# Substitutions in a minibinder against a Bacillaceae competence protein

The target is a competence protein from Bacillaceae.

Target sequence: MSRILPHYEINERTMALLPSNNISYETIAMETDQTLYIEKTPFEIIKRGCLDNFCSFEGRRESIKYLTGFSRKVPIPISIYRNIFAFPTRALKDWKCGWIFYNHVESIVEDVSRYHQTLVIFKNGNQIKMDVTILELLKQLERTSLIKSLSSGALRS

Starting binder sequence: SKPADYPLVITVESVPNDDGTSDVVVTPRVTNKFGNPMIAKFLGTVSSEAELQGIRDYAIAIIEEVLDVDVEDNGDGTYTVTKADDDN

The predicted pose of the binder on its target:
């Protein structure tokens, strides 16, 4: 770990923002080709990503709640045009909450013979271990899928 | 709403181990209500068909909860999926 960055700009290569309990950095940002260590928390990075894409996190959350009824752990369209959609893995106030970027996910894998091991497999073959259930992650994927479908303007009412 | 006739196939890949167990990958193949495939895989190490069936049953329970559907095992390797929420 040779460099810690003060902030991070979400982009098309961002696959995950994972919380860290390290004294020197708050976030491990996984990109398709590199891993970065960031002083800002995952949620701070998400909020900045929302602002960088011309609408606050809270504005997006309000819109999604209006369209879908989702009020907790709300998946966020950071940029519809750039196809950047992210969902939280836990309650937003939980320091263990990470963010997974929908377009990069290939599969969710659970090892049912070994207690509580769930993996997220990305399209580039990289993977992360998650301390949340496959049920919780699949529900977040389904919710993000709905949000993405609505963003295409297919059906709203 | 009306029940949908979704095809569900559960594929099993199995590799035997030296100790009499098998490592399995159980993959449900089903499309969600938005037209996207479910992207789940369930891994296990099993020593019997009953343990493998336990993994299939768990996968089915996950499918039912995530997609809000009822799954019927037809007994011939096929499954019938209907929407759990009816318009009453």
């Amino acid at each position: 770990m040779s460099r810690i960055l003060p902030h991070y700009e979400i982009n098309e290569r961002t696959m995950a923002l994972l919380p860290s309990n390290n004294i020197s950095y708050e976030t491990i940002a996984m990109e398709t080709d590199q891993t970065l260590y960031i002083e800002k928390t995952p949620f701070e990075i998400i909020k900045r990503g929302c602002l960088d894409n011309f609408c606050s996190f809270e504005g997006r959350r309000e819109s999604i709640k209006y369209l879908t009824g989702f009020s907790r752990k709300v998946p966020i369209p950071i940029s519809i045009y750039r196809n950047i959609f992210a969902f939280p893995t836990r309650a937003l106030k939980d320091w263990k909450c990470g963010w997974i970027f929908y377009n990069h996910v290939e599969s969710i894998v659970e090892d049912v013979s070994r207690y509580h091991q769930t993996l997220v497999i990305f399209k580039n073959g990289n993977q992360i271990k998650m301390d949340v259930t496959i049920l919780e992650l699949l529900k977040q994927l389904e919710r993000t899928s709905l949000i993405k479908s609505l963003s295409s303007g297919a059906l709203r009412s | 709403s009306k029940p949908a006739d979704y095809p569900l196939v559960i594929t099993v890949e199995s590799v035997p181990n030296d100790d009499g167990t098998s490592d399995v990958v159980v993959t449900p193949r089903v499309t969600n209500k938005f037209g996207n495939p479910m992207i789940a895989k369930f891994l296990g190490t099993v020593s019997s068909e009953a343990e493998l069936q336990g993994i299939r049953d768990y996968a089915i329970a996950i499918i039912e909860e995530v997609l809000d559907v009822d799954v019927e095992d037809n007994g011939d390797g096929t499954y019938t999926v209907t929407k759990a929420d009816d318009d009453n």

All structures and effects on binding described here are computed predictions, not measurements.

1. How does V12T, in the binder's first strand, look for binding? Promising: predicted binding improves. Neither valine nor the similarly shaped but more polar threonine keeps steady contact with the target, so the contacts do not explain the gain. V12T is carried forward.

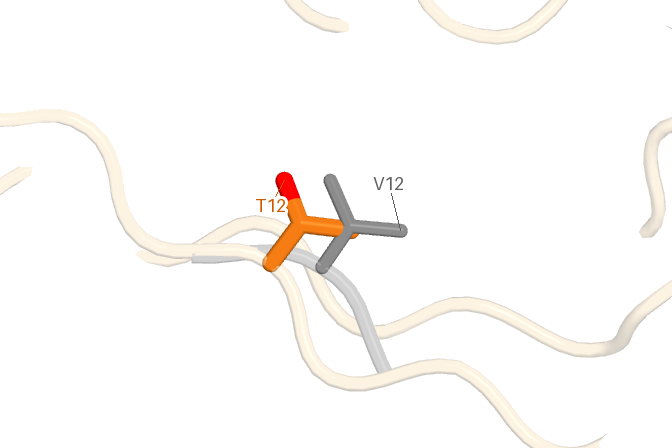
V12T, with no target residue near enough to draw; close-ups show the old side chain in gray, the new in orange and any target residues in blue. The close-ups each come from a single predicted structure, whose polar contacts are dashed; the discussion ignores those that don't recur across predictions.

2. Does A40E, in the binder's third strand, leave binding unchanged? No, predicted binding drops sharply. Alanine rests against the target's Leu138, and so does glutamate. A longer, charged side chain probably fits poorly against this greasy spot. Ala40 stays.

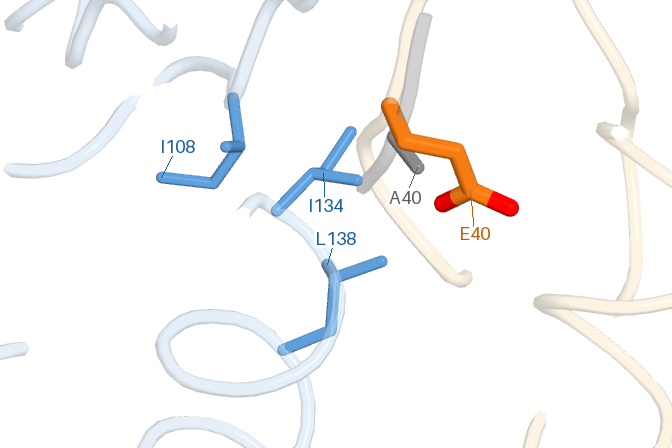
A40E beside the target's Ile108, Ile134 and Leu138.

3. How do A40I and Y58L, the latter in the binder's helix, alter recognition of the target? Modelled recognition worsens. Isoleucine keeps the contact with the target's Leu138 but adds bulk. The binder's Tyr58 hydrogen-bonds to the target's Glu110 and lies against Val112 and His116, whereas leucine has no polar group and only grazes Val112. Either change could be responsible, and neither is kept.

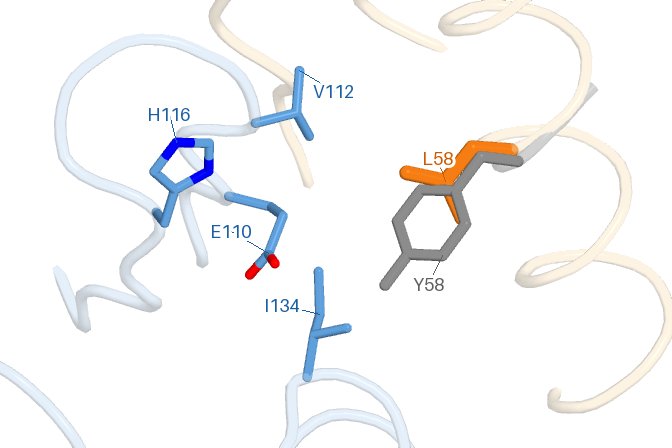
Y58L with the target's Glu110, Val112, His116 and Ile134.

4. How does I62S, in the binder's helix, look for binding? Poor: predicted binding deteriorates. Isoleucine presses against the target's Leu135, which the small, polar serine hardly reaches. Losing that hydrophobic contact is the likely cost, and Ile62 stays.

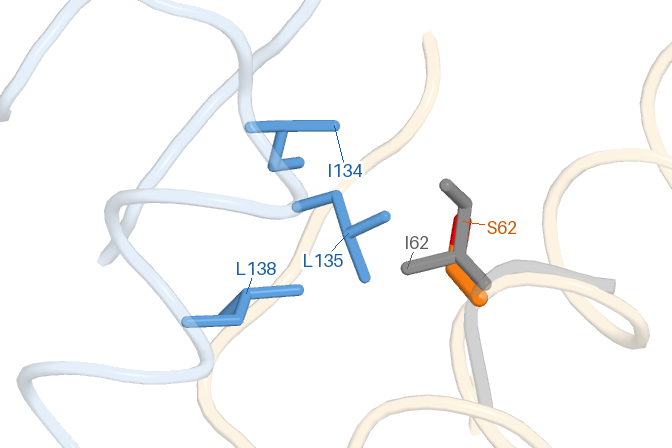
I62S facing the target's Ile134, Leu135 and Leu138.

5. Does L43V, in the binder's third strand, leave binding unchanged? Yes, the prediction is about the same. Both side chains touch the target's Val109 and Asp111, and both residues form backbone hydrogen bonds with its Glu110 and Val112. This strand pairing apparently does not need leucine's extra length. The best design so far keeps Leu43.

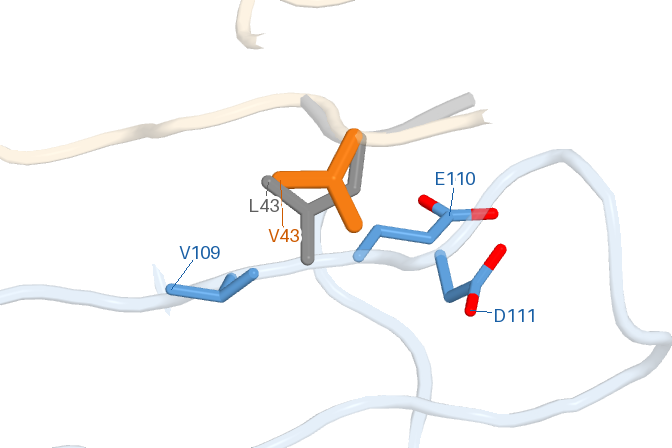
L43V alongside the target's Val109, Glu110 and Asp111.

6. How do N36D in the binder's third strand and E65K in its helix alter recognition? Modelled recognition improves. Aspartate keeps asparagine's hydrogen bond to the target's Ser145, nestles against that residue and adds a hydrogen bond to the target's Tyr102. Lysine gives up glutamate's salt bridge to the target's Lys139 but still touches Leu135. The new hydrogen bond may help, though this variant cannot divide the credit. Both substitutions are carried forward.

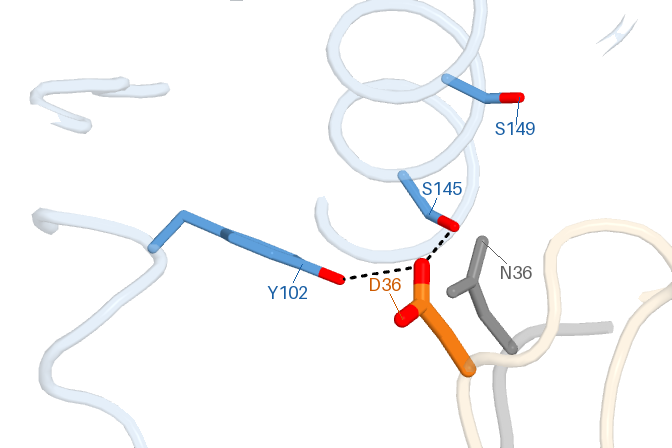
N36D near the target's Tyr102, Ser145 and Ser149.

7. How do K33N, in a binder loop, and A40R look for binding? Very poor: predicted binding falls steeply. Asparagine forms hydrogen bonds with the target's Glu142, where lysine had no steady contact. Arginine, however, only brushes the target's Ile108 and Leu138, and the neighbouring binder residue Ile39 loses some packing. Given A40E, a long, charged residue at position 40 is the likelier culprit. Both are dropped.

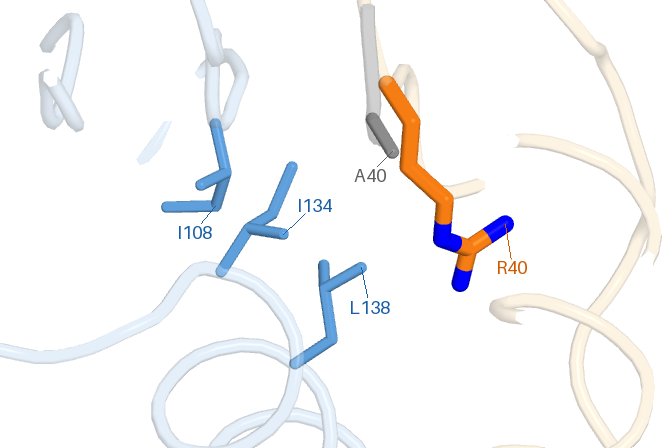
A40R beside the target's Ile108, Ile134 and Leu138.

8. Does S22Y, in the binder's second strand, leave binding unchanged? Yes, predicted binding barely moves. Neither serine nor tyrosine makes a lasting contact with the target, so the added ring seems to have nothing to engage. Ser22 stays.

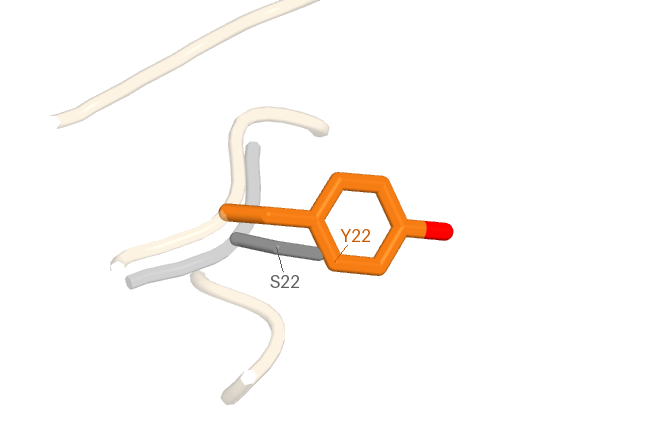
S22Y, with no target residue close enough to be drawn.

9. How do I39K and K41F, both in the binder's third strand, alter recognition? Modelled recognition becomes far worse. Ile39 lies against the target's Val105, Glu106, Ser107 and Leu141 and pairs its backbone with Ile108, whereas lysine makes only glancing contacts. Phenylalanine at 41 keeps the contact with the target's Val109 and the backbone bond to Glu110, but loses the one to Ile108. The binder's Ala40 also parts from the target's Leu138. Together the substitutions appear to loosen the strand pairing, and neither is kept.

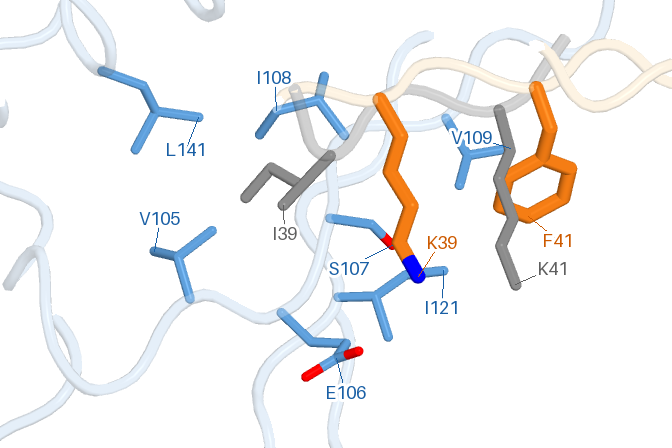
I39K and K41F with the target's Val105, Glu106, Ser107, Ile108, Val109, Ile121 and Leu141.

10. How does F34I, in the binder's loop, look for binding? Unremarkable, with predicted binding about the same. Isoleucine loses phenylalanine's contact with the target's Ser145 but still covers Leu146, Ser149 and Leu155. This patch seems to accept a hydrophobic side chain without a ring. Phe34 remains.

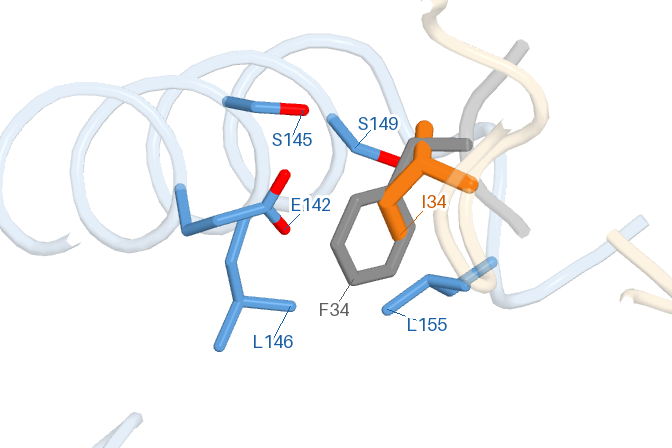
F34I against the target's Glu142, Ser145, Leu146, Ser149 and Leu155.

11. Do D36Y and A40W, both in the third strand, leave binding unchanged? No, expected binding goes down a long way. Tyrosine trades aspartate's hydrogen bonds to the target's Tyr102 and Ser145 for packing against Ser145, Lys148 and Ser149. Tryptophan reaches the target's Ile108 as well as Leu138, while the binder's Ile39 loses contacts. Crowding at position 40 would fit the earlier variants, although the lost hydrogen bonds may contribute. Both are discarded.

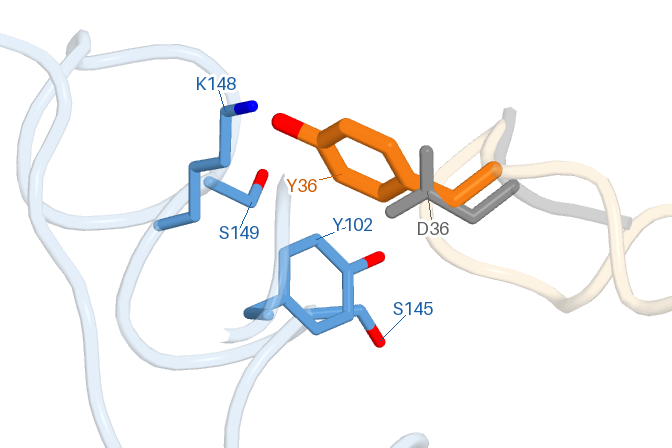
D36Y with the target's Tyr102, Ser145, Lys148 and Ser149.

12. How do D36M and L67Y, the latter in the binder's helix, alter recognition? Modelled recognition is essentially unchanged. Methionine touches the target's Ser145 but gives up the hydrogen bonds to it and to Tyr102. Tyrosine settles against the target's Glu142, which leucine hardly reached. Either those bonds matter little or the new packing makes up for them. Neither substitution is adopted.

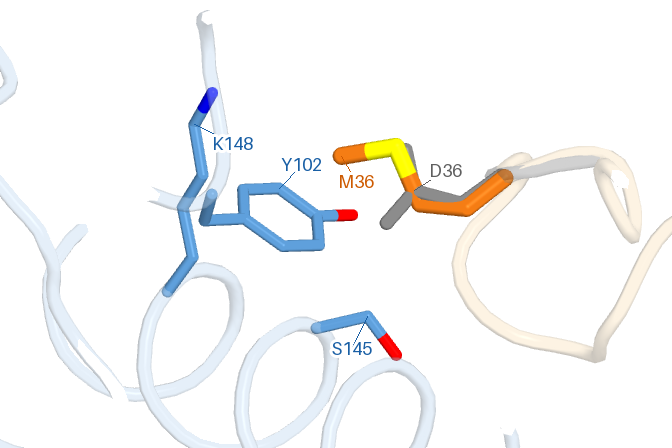
D36M near the target's Tyr102, Ser145 and Lys148.

13. How does F34W look for binding? Unremarkable: predicted binding holds about level. The larger ring keeps the loop in touch with the target's Ser145, Leu146 and Ser149, and exchanges Leu155 for Glu142. Taken with F34I, this suggests room for hydrophobic side chains of varied shape. Phe34 stays.

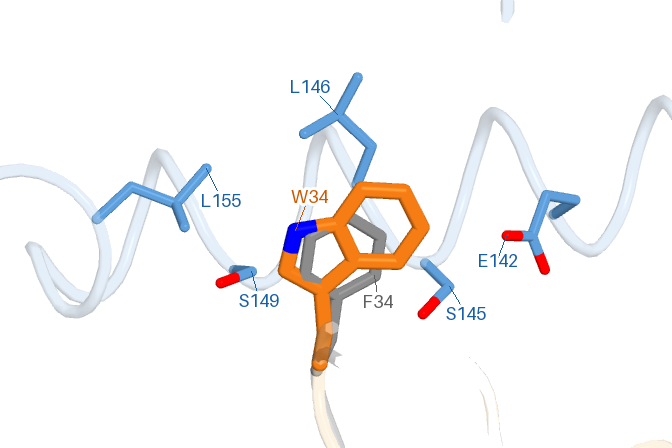
F34W against the target's Glu142, Ser145, Leu146, Ser149 and Leu155.

14. Does F42V, in the binder's third strand, leave binding unchanged? Yes, roughly, in the prediction. Phenylalanine rests on the target's Val112 and Ile134, while valine only skims Glu110 and Val112. Elsewhere the binder's Met38 and Val66 gain contacts and its Ile39 loses some. The ring may be dispensable, or those shifts may compensate. Phe42 is retained.

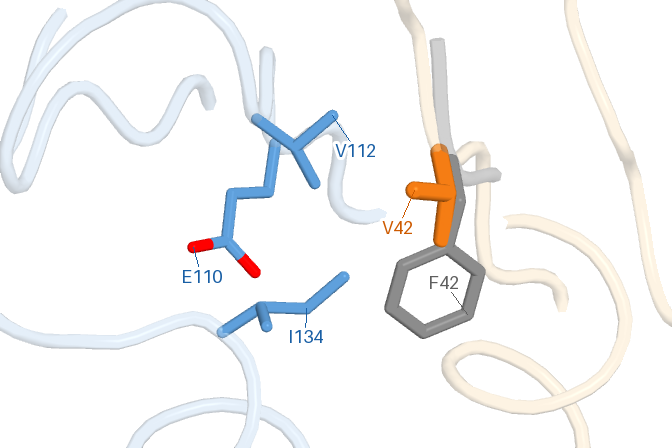
F42V with the target's Glu110, Val112 and Ile134.

15. How does A40I on its own alter recognition? Modelled recognition worsens. Isoleucine touches the target's Leu138 just as alanine does, and it brings no charge, so size is the probable problem. Every larger residue tried here has come with a worse prediction, suggesting little room between the binder's strand and the target's helix. A40I could also account for the decline in variant 3, leaving the effect of Y58L uncertain. Ala40 stays.

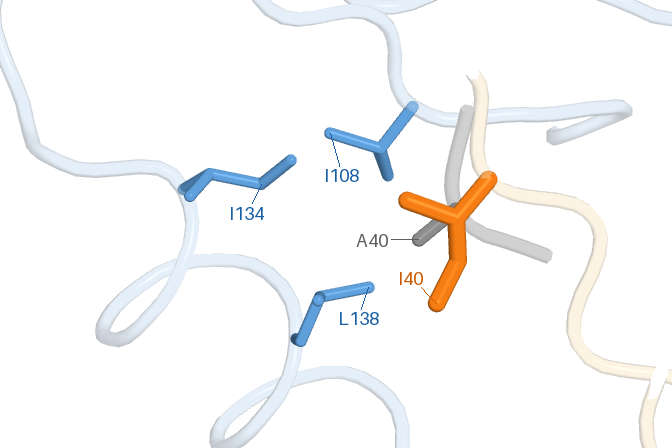
A40I beside the target's Ile108, Ile134 and Leu138.

16. How do N32H in the binder's second strand and K65N in its helix look for binding? Poor: predicted binding weakens. Asn32 hydrogen-bonds to the target's Glu142 and Ser145, and histidine keeps only the Glu142 link. Nearby, the binder's Asp36 also loses its bond to the target's Ser145, and its Phe34 slips off Leu146 and Ser149. Asparagine at 65 still touches the target's Leu135 and adds a hydrogen bond to Lys139. Disruption around position 32 is a plausible cause, though neither substitution is tested alone. Both are dropped.

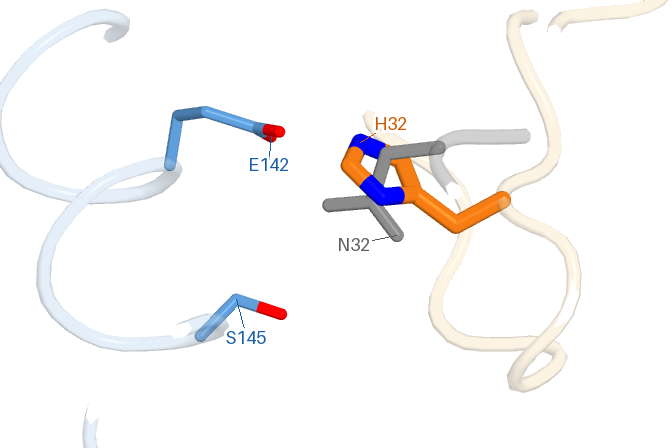
N32H near the target's Glu142 and Ser145.

17. Does Y58K, in the binder's helix, leave binding unchanged? Yes, expected binding is much the same. Lysine replaces tyrosine's hydrogen bond to the target's Glu110 with a salt bridge and still touches Val112, though no longer His116. Either side chain can offer that acid a polar partner, which may explain the even trade. Tyr58 stays.

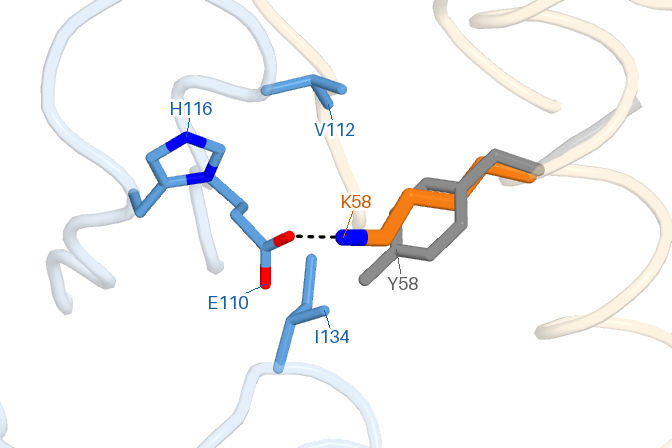
Y58K with the target's Glu110, Val112, His116 and Ile134.

18. How do P28A in the binder's second strand and A61E in its helix alter recognition? Modelled recognition improves. Neither position has steady contact with the target before or after. Elsewhere, the binder's Met38 comes to rest on the target's Leu138 and Glu142, its Val66 reaches Lys139, and its Ile39 loses some packing. The same shifts bring no gain with F42V, so the contacts do not explain this result. Both substitutions are kept.

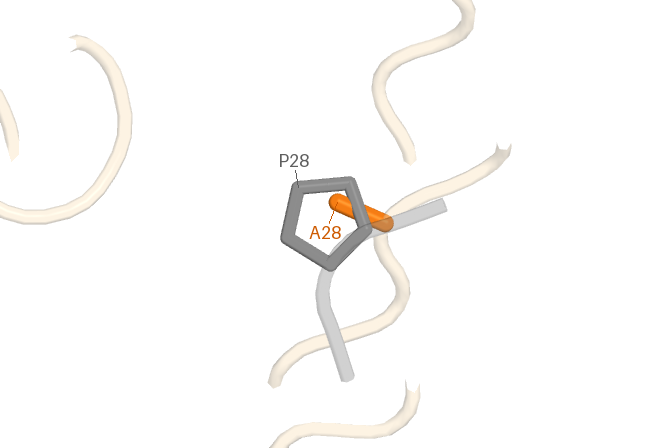
P28A, with no target residue close enough to be drawn.

Variant 18 is the best design overall, carrying V12T, P28A, N36D, A61E and E65K. Its predicted binding is far better than that of the starting design, and its interface is modelled with confidence.

Final binder sequence: SKPADYPLVITTESVPNDDGTSDVVVTARVTNKFGDPMIAKFLGTVSSEAELQGIRDYAIEIIEKVLDVDVEDNGDGTYTVTKADDDN

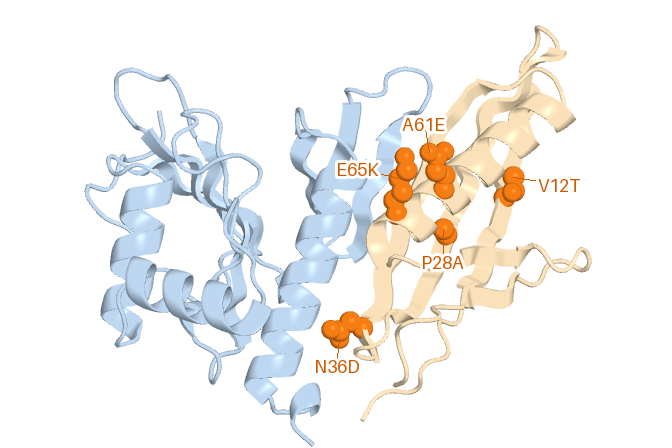
The final complex, with the target in pale blue, the binder in pale orange and the side chains that differ from the start as orange spheres.

The predictions favor a binder whose residues 39, 41 and 43 pair backbone to backbone with the target's Ile108, Glu110 and Val112. Within that strand they favor keeping Ile39 and Lys41, and above all a small alanine at 40, facing the target's Leu138. Valine is tolerated at 42 or 43. In the binder's helix, they favor a hydrophobic residue such as isoleucine at 62 against the target's Leu135, and accept tyrosine or lysine at 58 beside its Glu110.

Along the target's helix, binder position 34 can be phenylalanine, isoleucine or tryptophan over Leu146 and Ser149. The best prediction has Asn32 and Asp36 hydrogen-bonding to the target's Ser145, together with Lys65, though none is tested alone. Binder positions away from the interface are also worth exploring. The predictions argue against bulk or charge at 40, a small polar residue at 62, and changes that loosen the strand pairing.